Researcher: The surface this nanobody covers on gamma-aminobutyric acid receptor-associated protein-like 2 spans strands, a helix and nearby loops.

The target sequence: MKWMFKEDHSLEHRCVESAKIRNKYPDRVPVIVEKVSGSQIVDIDKRKYLVPSDITVAQFMWIIRKRIQLPSEKAIFLFVDKTVPQSSLTMGQLYEKEKDEDGFLYVAYSGENTFGY

The starting nanobody: QWQLVESGGGLVQAGGSLRLSCTASGFTFSDAFLGWYRQTAGNEREWVAFISDDGETEYADSVEGRFTISRDNAKNTVYLQMNSLKPEDTAVYYCAAFKDDDDSDIITGYWGQGTPVTVSS

A model of the two together, with the target as the first chain:
Amino acid sequence: MKWMFKEDHSLEHRCVESAKIRNKYPDRVPVIVEKVSGSQIVDIDKRKYLVPSDITVAQFMWIIRKRIQLPSEKAIFLFVDKTVPQSSLTMGQLYEKEKDEDGFLYVAYSGENTFGY
Amino acid sequence: QWQLVESGGGLVQAGGSLRLSCTASGFTFSDAFLGWYRQTAGNEREWVAFISDDGETEYADSVEGRFTISRDNAKNTVYLQMNSLKPEDTAVYYCAAFKDDDDSDIITGYWGQGTPVTVSS
Repeated sequence: MKWMFKEDHSLEHRCVESAKIRNKYPDRVPVIVEKVSGSQIVDIDKRKYLVPSDITVAQFMWIIRKRIQLPSEKAIFLFVDKTVPQSSLTMGQLYEKEKDEDGFLYVAYSGENTFGY
Repeated sequence: QWQLVESGGGLVQAGGSLRLSCTASGFTFSDAFLGWYRQTAGNEREWVAFISDDGETEYADSVEGRFTISRDNAKNTVYLQMNSLKPEDTAVYYCAAFKDDDDSDIITGYWGQGTPVTVSS
């Protein structure tokens, strides 16, 4: 998947920024949220989140649903490294397992149950 | 300021029931996502139940079918109905609220002070 955040910011900049966030907000984890390329779901208008480490993946998914104003009958799927994370994991646990080399956790969302190629 | 106050905890026999309440103030309750967490001494806080601003619910596997989360926006209150209680449900129970503001990267989160629940065998 092509991440617009990585296109817009150099690796050095992303590393410096994630380190500043972690130092200033130790109870938060830095997360990037972008739509899976080609998905028909609504684009999100905010892609960088400082997320409390104690909230679950399930809770974060509902925050994303509200942000894009997704009707409750419409499906949304979250992907980290092309896989669906366990909904009961905390965002802090997910971050430590799956953070990128630049110190951000990258979360893709889609209206489809498969990560597109 | 945001404030969350839990009540309804206590001592109960295994197989019994309790209803926890959490009353909120200082924020727009209807826009918040709400949850219940629990914690035993020396352990990390464990998620129990979640309810969205639209009323959609999710539960941890260990409590599904026994616990029910609900909300009353007119009373600024979230509830946890706990049925078929087991000794392993013994913990301090915390309610939590979360909100995503338009003008900030930061997701705001608050926890209450907790209400203890003891389930005797």

Modeller: Every structure and outcome here is computed, not measured. Numbering is sequential along each chain, with no antibody scheme. The binder's CDR3 runs along the target's Lys48 to Pro52 strand, while CDR1 and CDR2 face the helix bearing Trp62 and Lys66. Mutations are always in the binder, and each design builds on the best so far, the parent.

Researcher: Is the Phe98Tyr + Thr108Ala design a stronger or weaker binder than the start?

Modeller: Stronger, by prediction, so it becomes the parent. In CDR3, Phe98 lies against target Ile55 and Gln59, whereas tyrosine, still aromatic but more polar, lies against Pro52 and Ile55. Position 108 only grazes target Arg28 either way. The ring's new seating may help, but neither mutation is isolated.

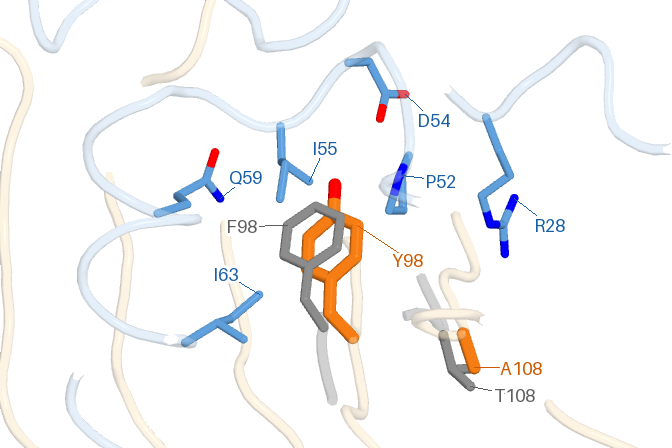
Phe98Tyr + Thr108Ala near target Arg28, Pro52, Ile55 and Gln59, with old side chains gray, new ones orange and target residues blue. Each close-up shows one of several predicted models, with close polar atoms joined by dashes; the description keeps to bonds found in a majority of the models.

Researcher: Does Asp101Trp + Asp102Gln gain or lose affinity?

Modeller: It loses a great deal of predicted affinity, and the parent stays. Position 101 in CDR3 keeps its backbone hydrogen bond to target Lys46, but Gln102 merely rests against target Arg67, where aspartate forms a salt bridge. Removing negative charge beside these basic residues is a plausible cause, as is tryptophan's bulk.

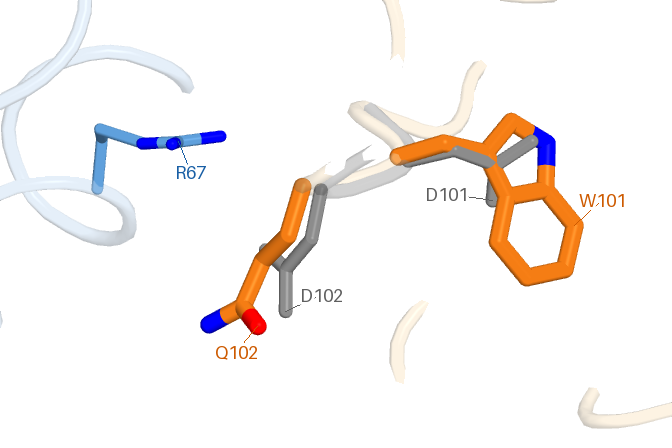
Asp101Trp + Asp102Gln beside target Arg67.

Researcher: Tighter or looser binding after Ser104Gly + Asp105Arg?

Modeller: Far looser, as modelled, with no reliable bound arrangement. In the parent, Ser104 makes a backbone hydrogen bond to target Lys46, and Asp105 pairs with target Lys48 by charge and Leu50 through the backbone. Arginine may repel Lys48, while glycine may make the loop too flexible.

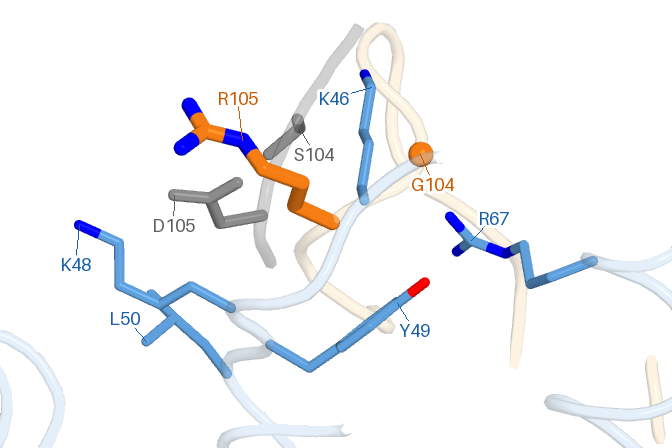
Ser104Gly + Asp105Arg near target Lys46, Lys48 and Leu50.

Researcher: Could Lys99Leu + Asp101Pro + Gly109Ala cost the binder some grip?

Modeller: No, the predicted grip tightens, and all three carry forward. Pro101 retains the backbone hydrogen bond to target Lys46 and adds one to Arg67. Binder Asp100 also gains a backbone bond to Arg67, and binder Asp31 a salt bridge to target Lys66. Position 99 still has no lasting contact, and 109 only skims the target. Proline and alanine may steady CDR3 by restricting its backbone.

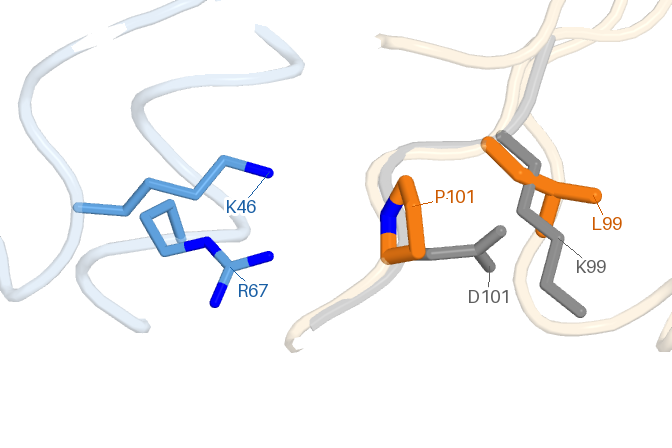
Asp101Pro and Lys99Leu with target Lys46 and Arg67.

Researcher: Is Ser52Asn + Glu58Asp + Asp105Pro worth it?

Modeller: Probably, yes. A gain in binding is predicted, making this the parent. Pro105 gives up the salt bridge to target Lys48 but sits against Lys48 and Leu50, preserving the backbone pairing with Leu50. In CDR2, Asn52 keeps contact with target Trp62 and Asp58 engages it more fully, while binder Glu56 lets go. Charge at 105 thus seems dispensable, though the credit cannot be divided.

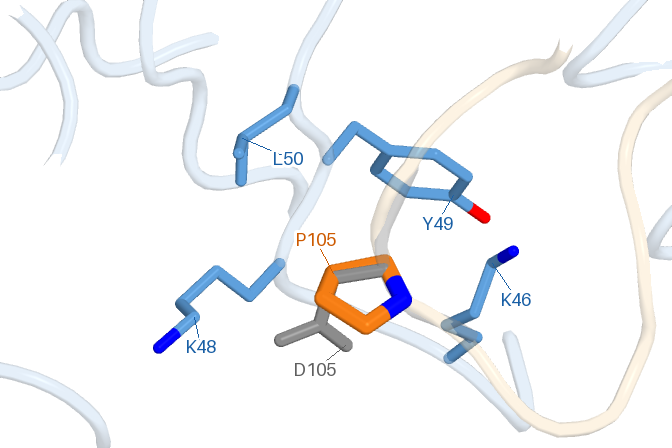
Asp105Pro beside target Lys48, Tyr49 and Leu50.

Researcher: Tell me whether Asp31Asn + Thr57Val + Ile107Glu affects binding.

Modeller: It seems to: predicted binding weakens sharply, and the binder cannot be placed with confidence. The parent's Ile107 nestles among target Tyr49, Val51, Pro52, Phe60 and Ile63. Burying a carboxylate in that hydrophobic pocket should be costly. The other mutations may contribute, since Asp31 has a backbone bond to target Lys66, although Thr57 hardly reaches the target.

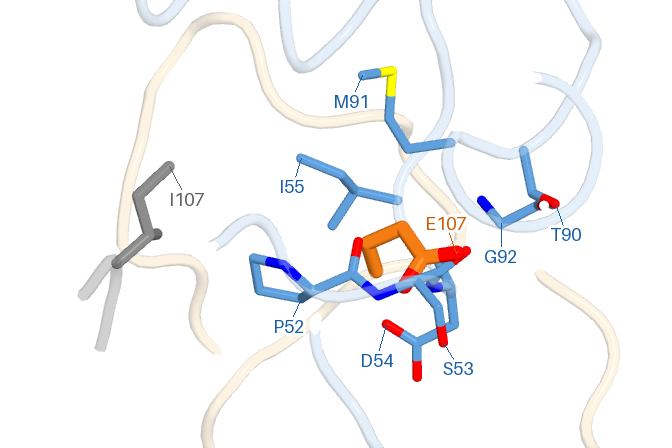
Ile107Glu, laid onto the earlier design's pose, with target Pro52, Asp54 and Ile55.

Researcher: Is Phe50Ile + Asn52Ile + Ile107Tyr stronger or weaker than the parent?

Modeller: Much weaker in the prediction, which gives no trustworthy complex. Tyrosine may be too large for the pocket that holds Ile107. The design also replaces the Phe50 ring, which covers target Thr56, Gln59 and Trp62, and Asn52 beside it, so the blame is uncertain.

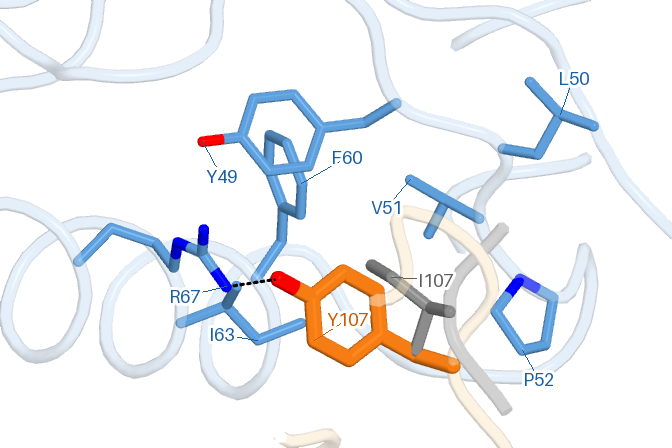
Ile107Tyr with target Tyr49, Val51, Phe60 and Ile63.

Researcher: Does Phe50Met + Asp102Tyr + Ile107Leu gain or lose affinity?

Modeller: It is predicted to lose affinity. Leu107 stays in the pocket but no longer reaches target Phe60, Met50 loses target Thr56, and Tyr102 exchanges the salt bridge with target Arg67 for a backbone hydrogen bond. Any of these could matter, and the leucine suggests that the pocket is sensitive to shape as well as hydrophobicity.

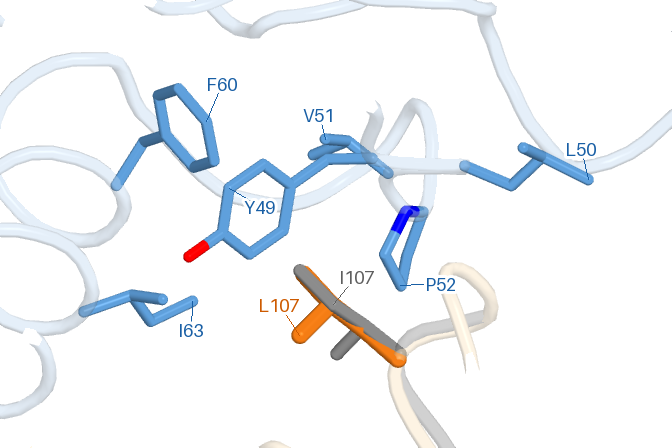
Ile107Leu with target Tyr49, Val51, Phe60 and Ile63.

Researcher: Tighter or looser after Phe50Trp + Asn52Pro + Pro101Ile?

Modeller: Looser, as computed. Positions 50 and 52 still meet target Trp62, but target Thr56 loses contact with binder positions 47 and 50, and framework Tyr37 releases target Asp54. Ile101 lacks proline's backbone bond to target Arg67. The larger ring may nudge the framework away.

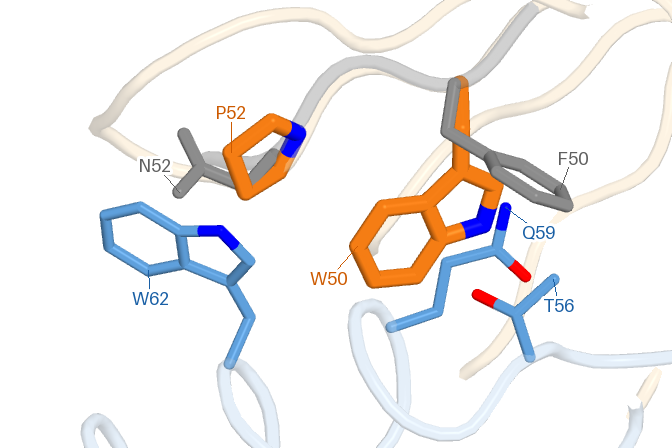
Phe50Trp + Asn52Pro near target Thr56, Gln59 and Trp62.

Researcher: Could Phe33Val + Asp100Ser + Ala109Asp loosen the grip?

Modeller: Yes, the modelled grip loosens greatly. In CDR1, the smaller Val33 keeps target Trp62 but loses Ile63 and Lys66. Ser100 gives up salt bridges to target Lys46 and Arg67, along with its own contact with Ile63. A new salt bridge from Asp109 to target Arg28 apparently cannot compensate.

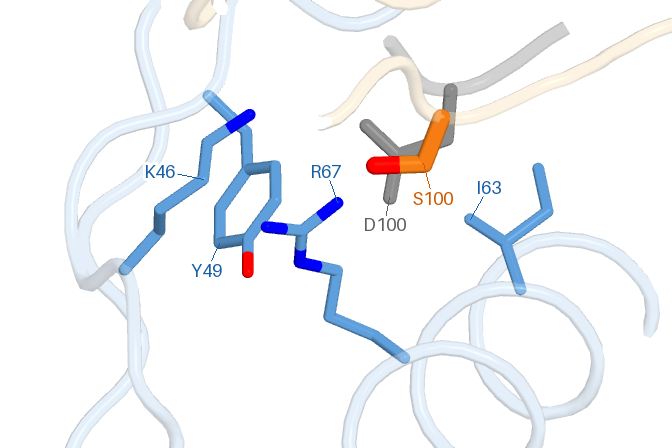
Asp100Ser with target Lys46, Ile63 and Arg67.

Researcher: What about Pro101His + Ala108Pro? Worth it?

Modeller: Probably not; binding is predicted to fall steeply. His101 loses the backbone bonds to target Lys46 and Arg67, and neighbouring Asp100 loses its backbone bond to Arg67. Position 108 still just brushes target Arg28. Moving proline from one site to the other may reshape CDR3 unfavorably.

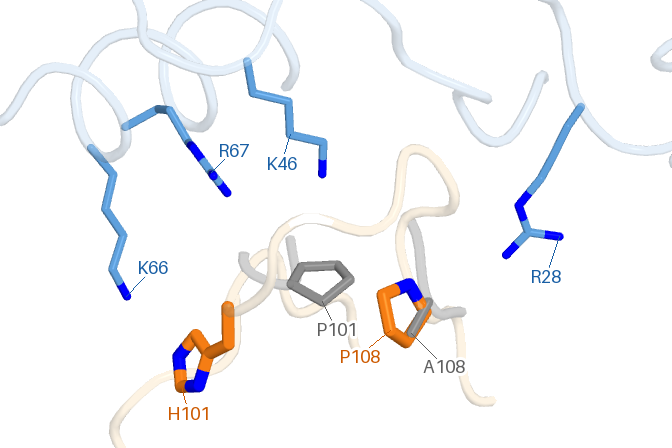
Pro101His + Ala108Pro with target Arg28, Lys46 and Arg67.

Researcher: Does Asn52Asp + Tyr98Phe affect binding?

Modeller: It seems to: computed binding is far weaker. In this parent, Tyr98 hydrogen-bonds to target Asp54. Phenylalanine, lacking the hydroxyl, loses that bond and the contact with target Pro52, and binder Tyr37 also leaves target Asp54. Asp52 adds a hydrogen bond to target Trp62, and other polar contacts appear, without rescuing the design. The hydroxyl looks useful, though its effect is not isolated.

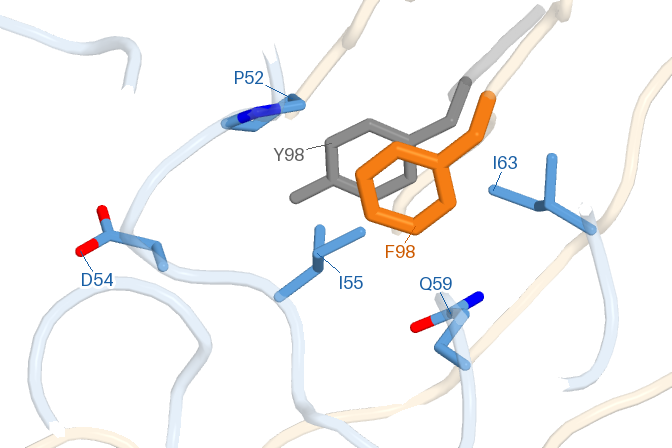
Tyr98Phe near target Pro52, Asp54 and Ile55.

Researcher: Is Asp31Glu + Asp102Pro + Ala109Ser a stronger or weaker binder?

Modeller: Weaker, by prediction. Glu31 loses the backbone bond to target Lys66, and uncharged Pro102 scarcely meets target Arg67, aspartate's salt-bridge partner. Ser109 gains a hydrogen bond to target Arg28, but the losses at the helix's basic end seem to outweigh it.

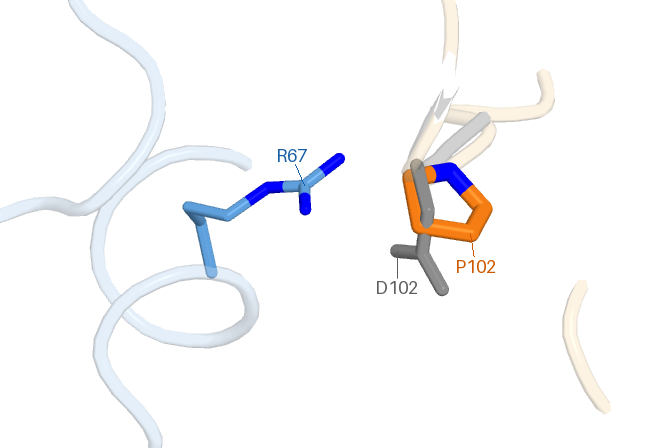
Asp102Pro beside target Arg67.

Researcher: Tell me whether Thr57Phe + Ser104Tyr + Ile107Trp gains or loses affinity.

Modeller: A large loss is expected, and no dependable binding position emerges. All three mutations add bulk, but Ile107 is the most enclosed in the parent, so tryptophan overfilling the target's pocket is the likeliest explanation. There are no reliable new contacts to confirm it.

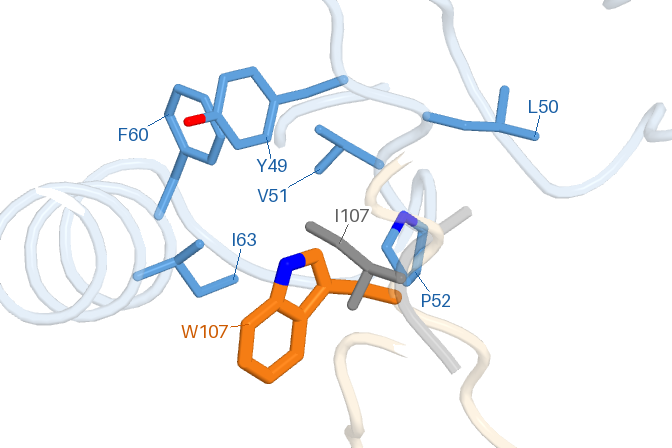
Ile107Trp with target Tyr49, Val51, Phe60 and Ile63.

Researcher: Tighter or looser with Asn52Val + Ser104Tyr?

Modeller: Much looser, as modelled. Val52 still touches target Trp62, and Tyr104 keeps the backbone bond to target Lys46. Elsewhere, binder Trp47 and Phe50 leave target Thr56, and binder Tyr37 loses its hydrogen bond to target Asp54. That suggests a shifted framework, but contacts at the mutated sites do not explain so large a drop.

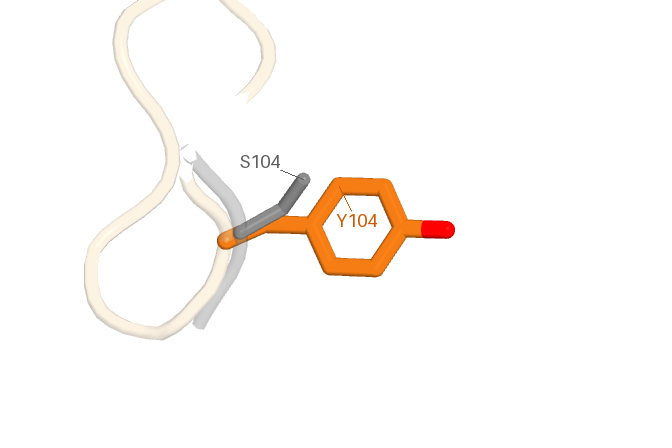
Ser104Tyr, with no target residue close enough to be drawn.

Researcher: Could Asp102Pro + Pro105Glu + Ala108Asp cost some grip?

Modeller: Yes, the predicted grip loosens. Glu105 restores a salt bridge to target Lys48 and keeps the backbone pairing, but loses proline's packing against target Leu50. Pro102 trades its salt bridge to target Arg67 for backbone bonds, while binder Asp100 and Pro101 lose backbone bonding. Asp108 stays marginal. Pairing with Lys48 seems a poor return for these losses.

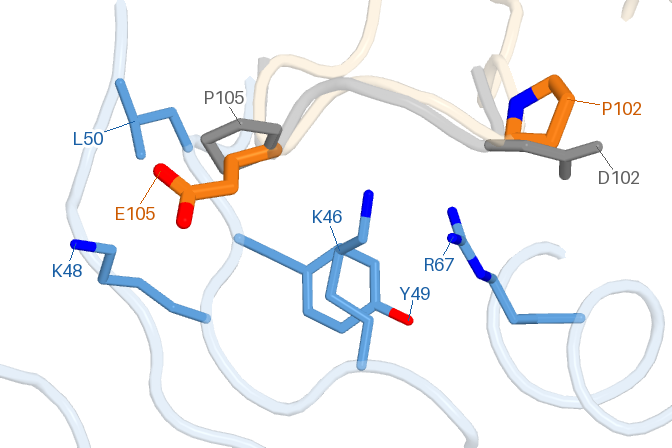
Pro105Glu and Asp102Pro with target Lys46, Lys48, Leu50 and Arg67.

Researcher: Would Phe50Glu + Tyr98Asn + Ile106Val be worthwhile?

Modeller: Probably not; predicted binding falls. Glu50 hydrogen-bonds to target Thr56 and still meets Gln59 and Trp62. Asn98 bonds to target Gln59 but abandons Pro52, Asp54 and Ile55. Val106 keeps target Tyr25 and Leu50 and adds Arg28. New polar bonds apparently do not replace the broad packing of aromatic rings.

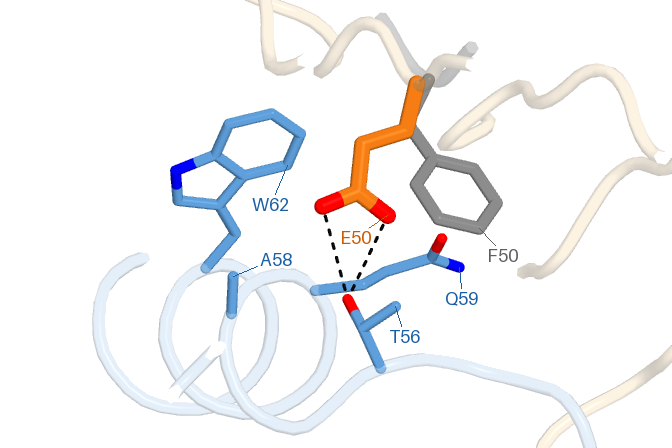
Phe50Glu near target Thr56, Gln59 and Trp62.

Researcher: Tell me whether Asn52Ile + Thr57Trp affects binding.

Modeller: It seems to: binding weakens in the prediction. Ile52 stays against target Trp62, but Trp57 loses even threonine's slight touch. Binder Glu56 replaces Asp58 on Trp62, while binder Phe50 and Tyr37 lose packing with target Thr56 and Asp54 respectively. The added hydrophobic bulk may unsettle CDR2 without finding a new partner.

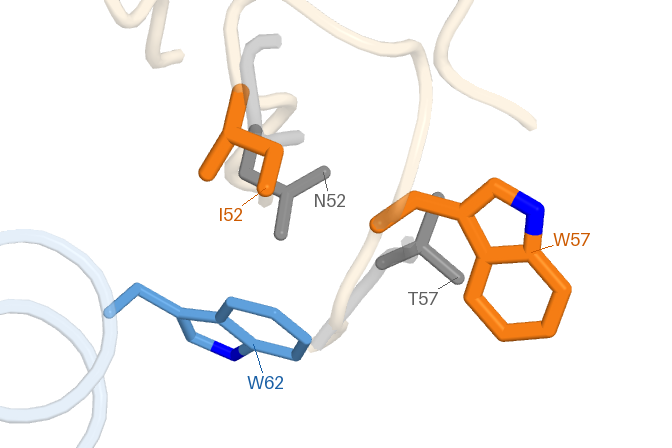
Asn52Ile + Thr57Trp beside target Trp62.

Researcher: Which design is best overall?

Modeller: The one carrying Ser52Asn + Glu58Asp + Phe98Tyr + Lys99Leu + Asp101Pro + Asp105Pro + Thr108Ala + Gly109Ala. It is predicted to bind far better than the start, with a confidently modelled interface.

Its sequence: QWQLVESGGGLVQAGGSLRLSCTASGFTFSDAFLGWYRQTAGNEREWVAFINDDGETDYADSVEGRFTISRDNAKNTVYLQMNSLKPEDTAVYYCAAYLDPDDSPIIAAYWGQGTPVTVSS

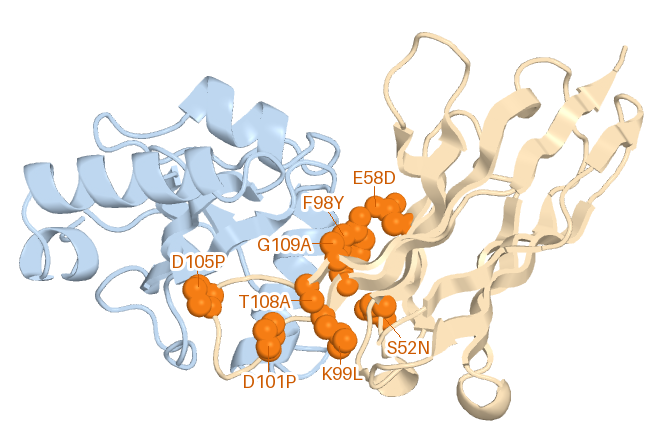
The whole final complex, with the target pale blue, the binder pale orange and side chains that differ from the start as orange spheres.

Researcher: What does this target want from a binder?

Modeller: The predictions favor a CDR3 that pairs its backbone with target Leu50, seats Ile107 in the hydrophobic pocket and lays Ile106 against target Tyr25 and Leu50. They favor aspartates at binder positions 100 and 102, facing the target's Lys46 and Arg67 patch, and prolines at 101 and 105 that preserve backbone bonding. Binder Phe33 and Phe50 provide aromatic cover around target Trp62, with small, polar Asn52 alongside, while binder Tyr37 and Tyr98 hydrogen-bond to target Asp54.

Because the mutations come in groups, each preference is an inference. Still, the predictions argue against charged or aromatic residues at binder position 107, arginine at 105, removing the acids at 100 and 102, and replacing Pro101, Phe50 or Asn52. They favor keeping the pocket filled and the basic patch paired over adding polar contacts at the edge.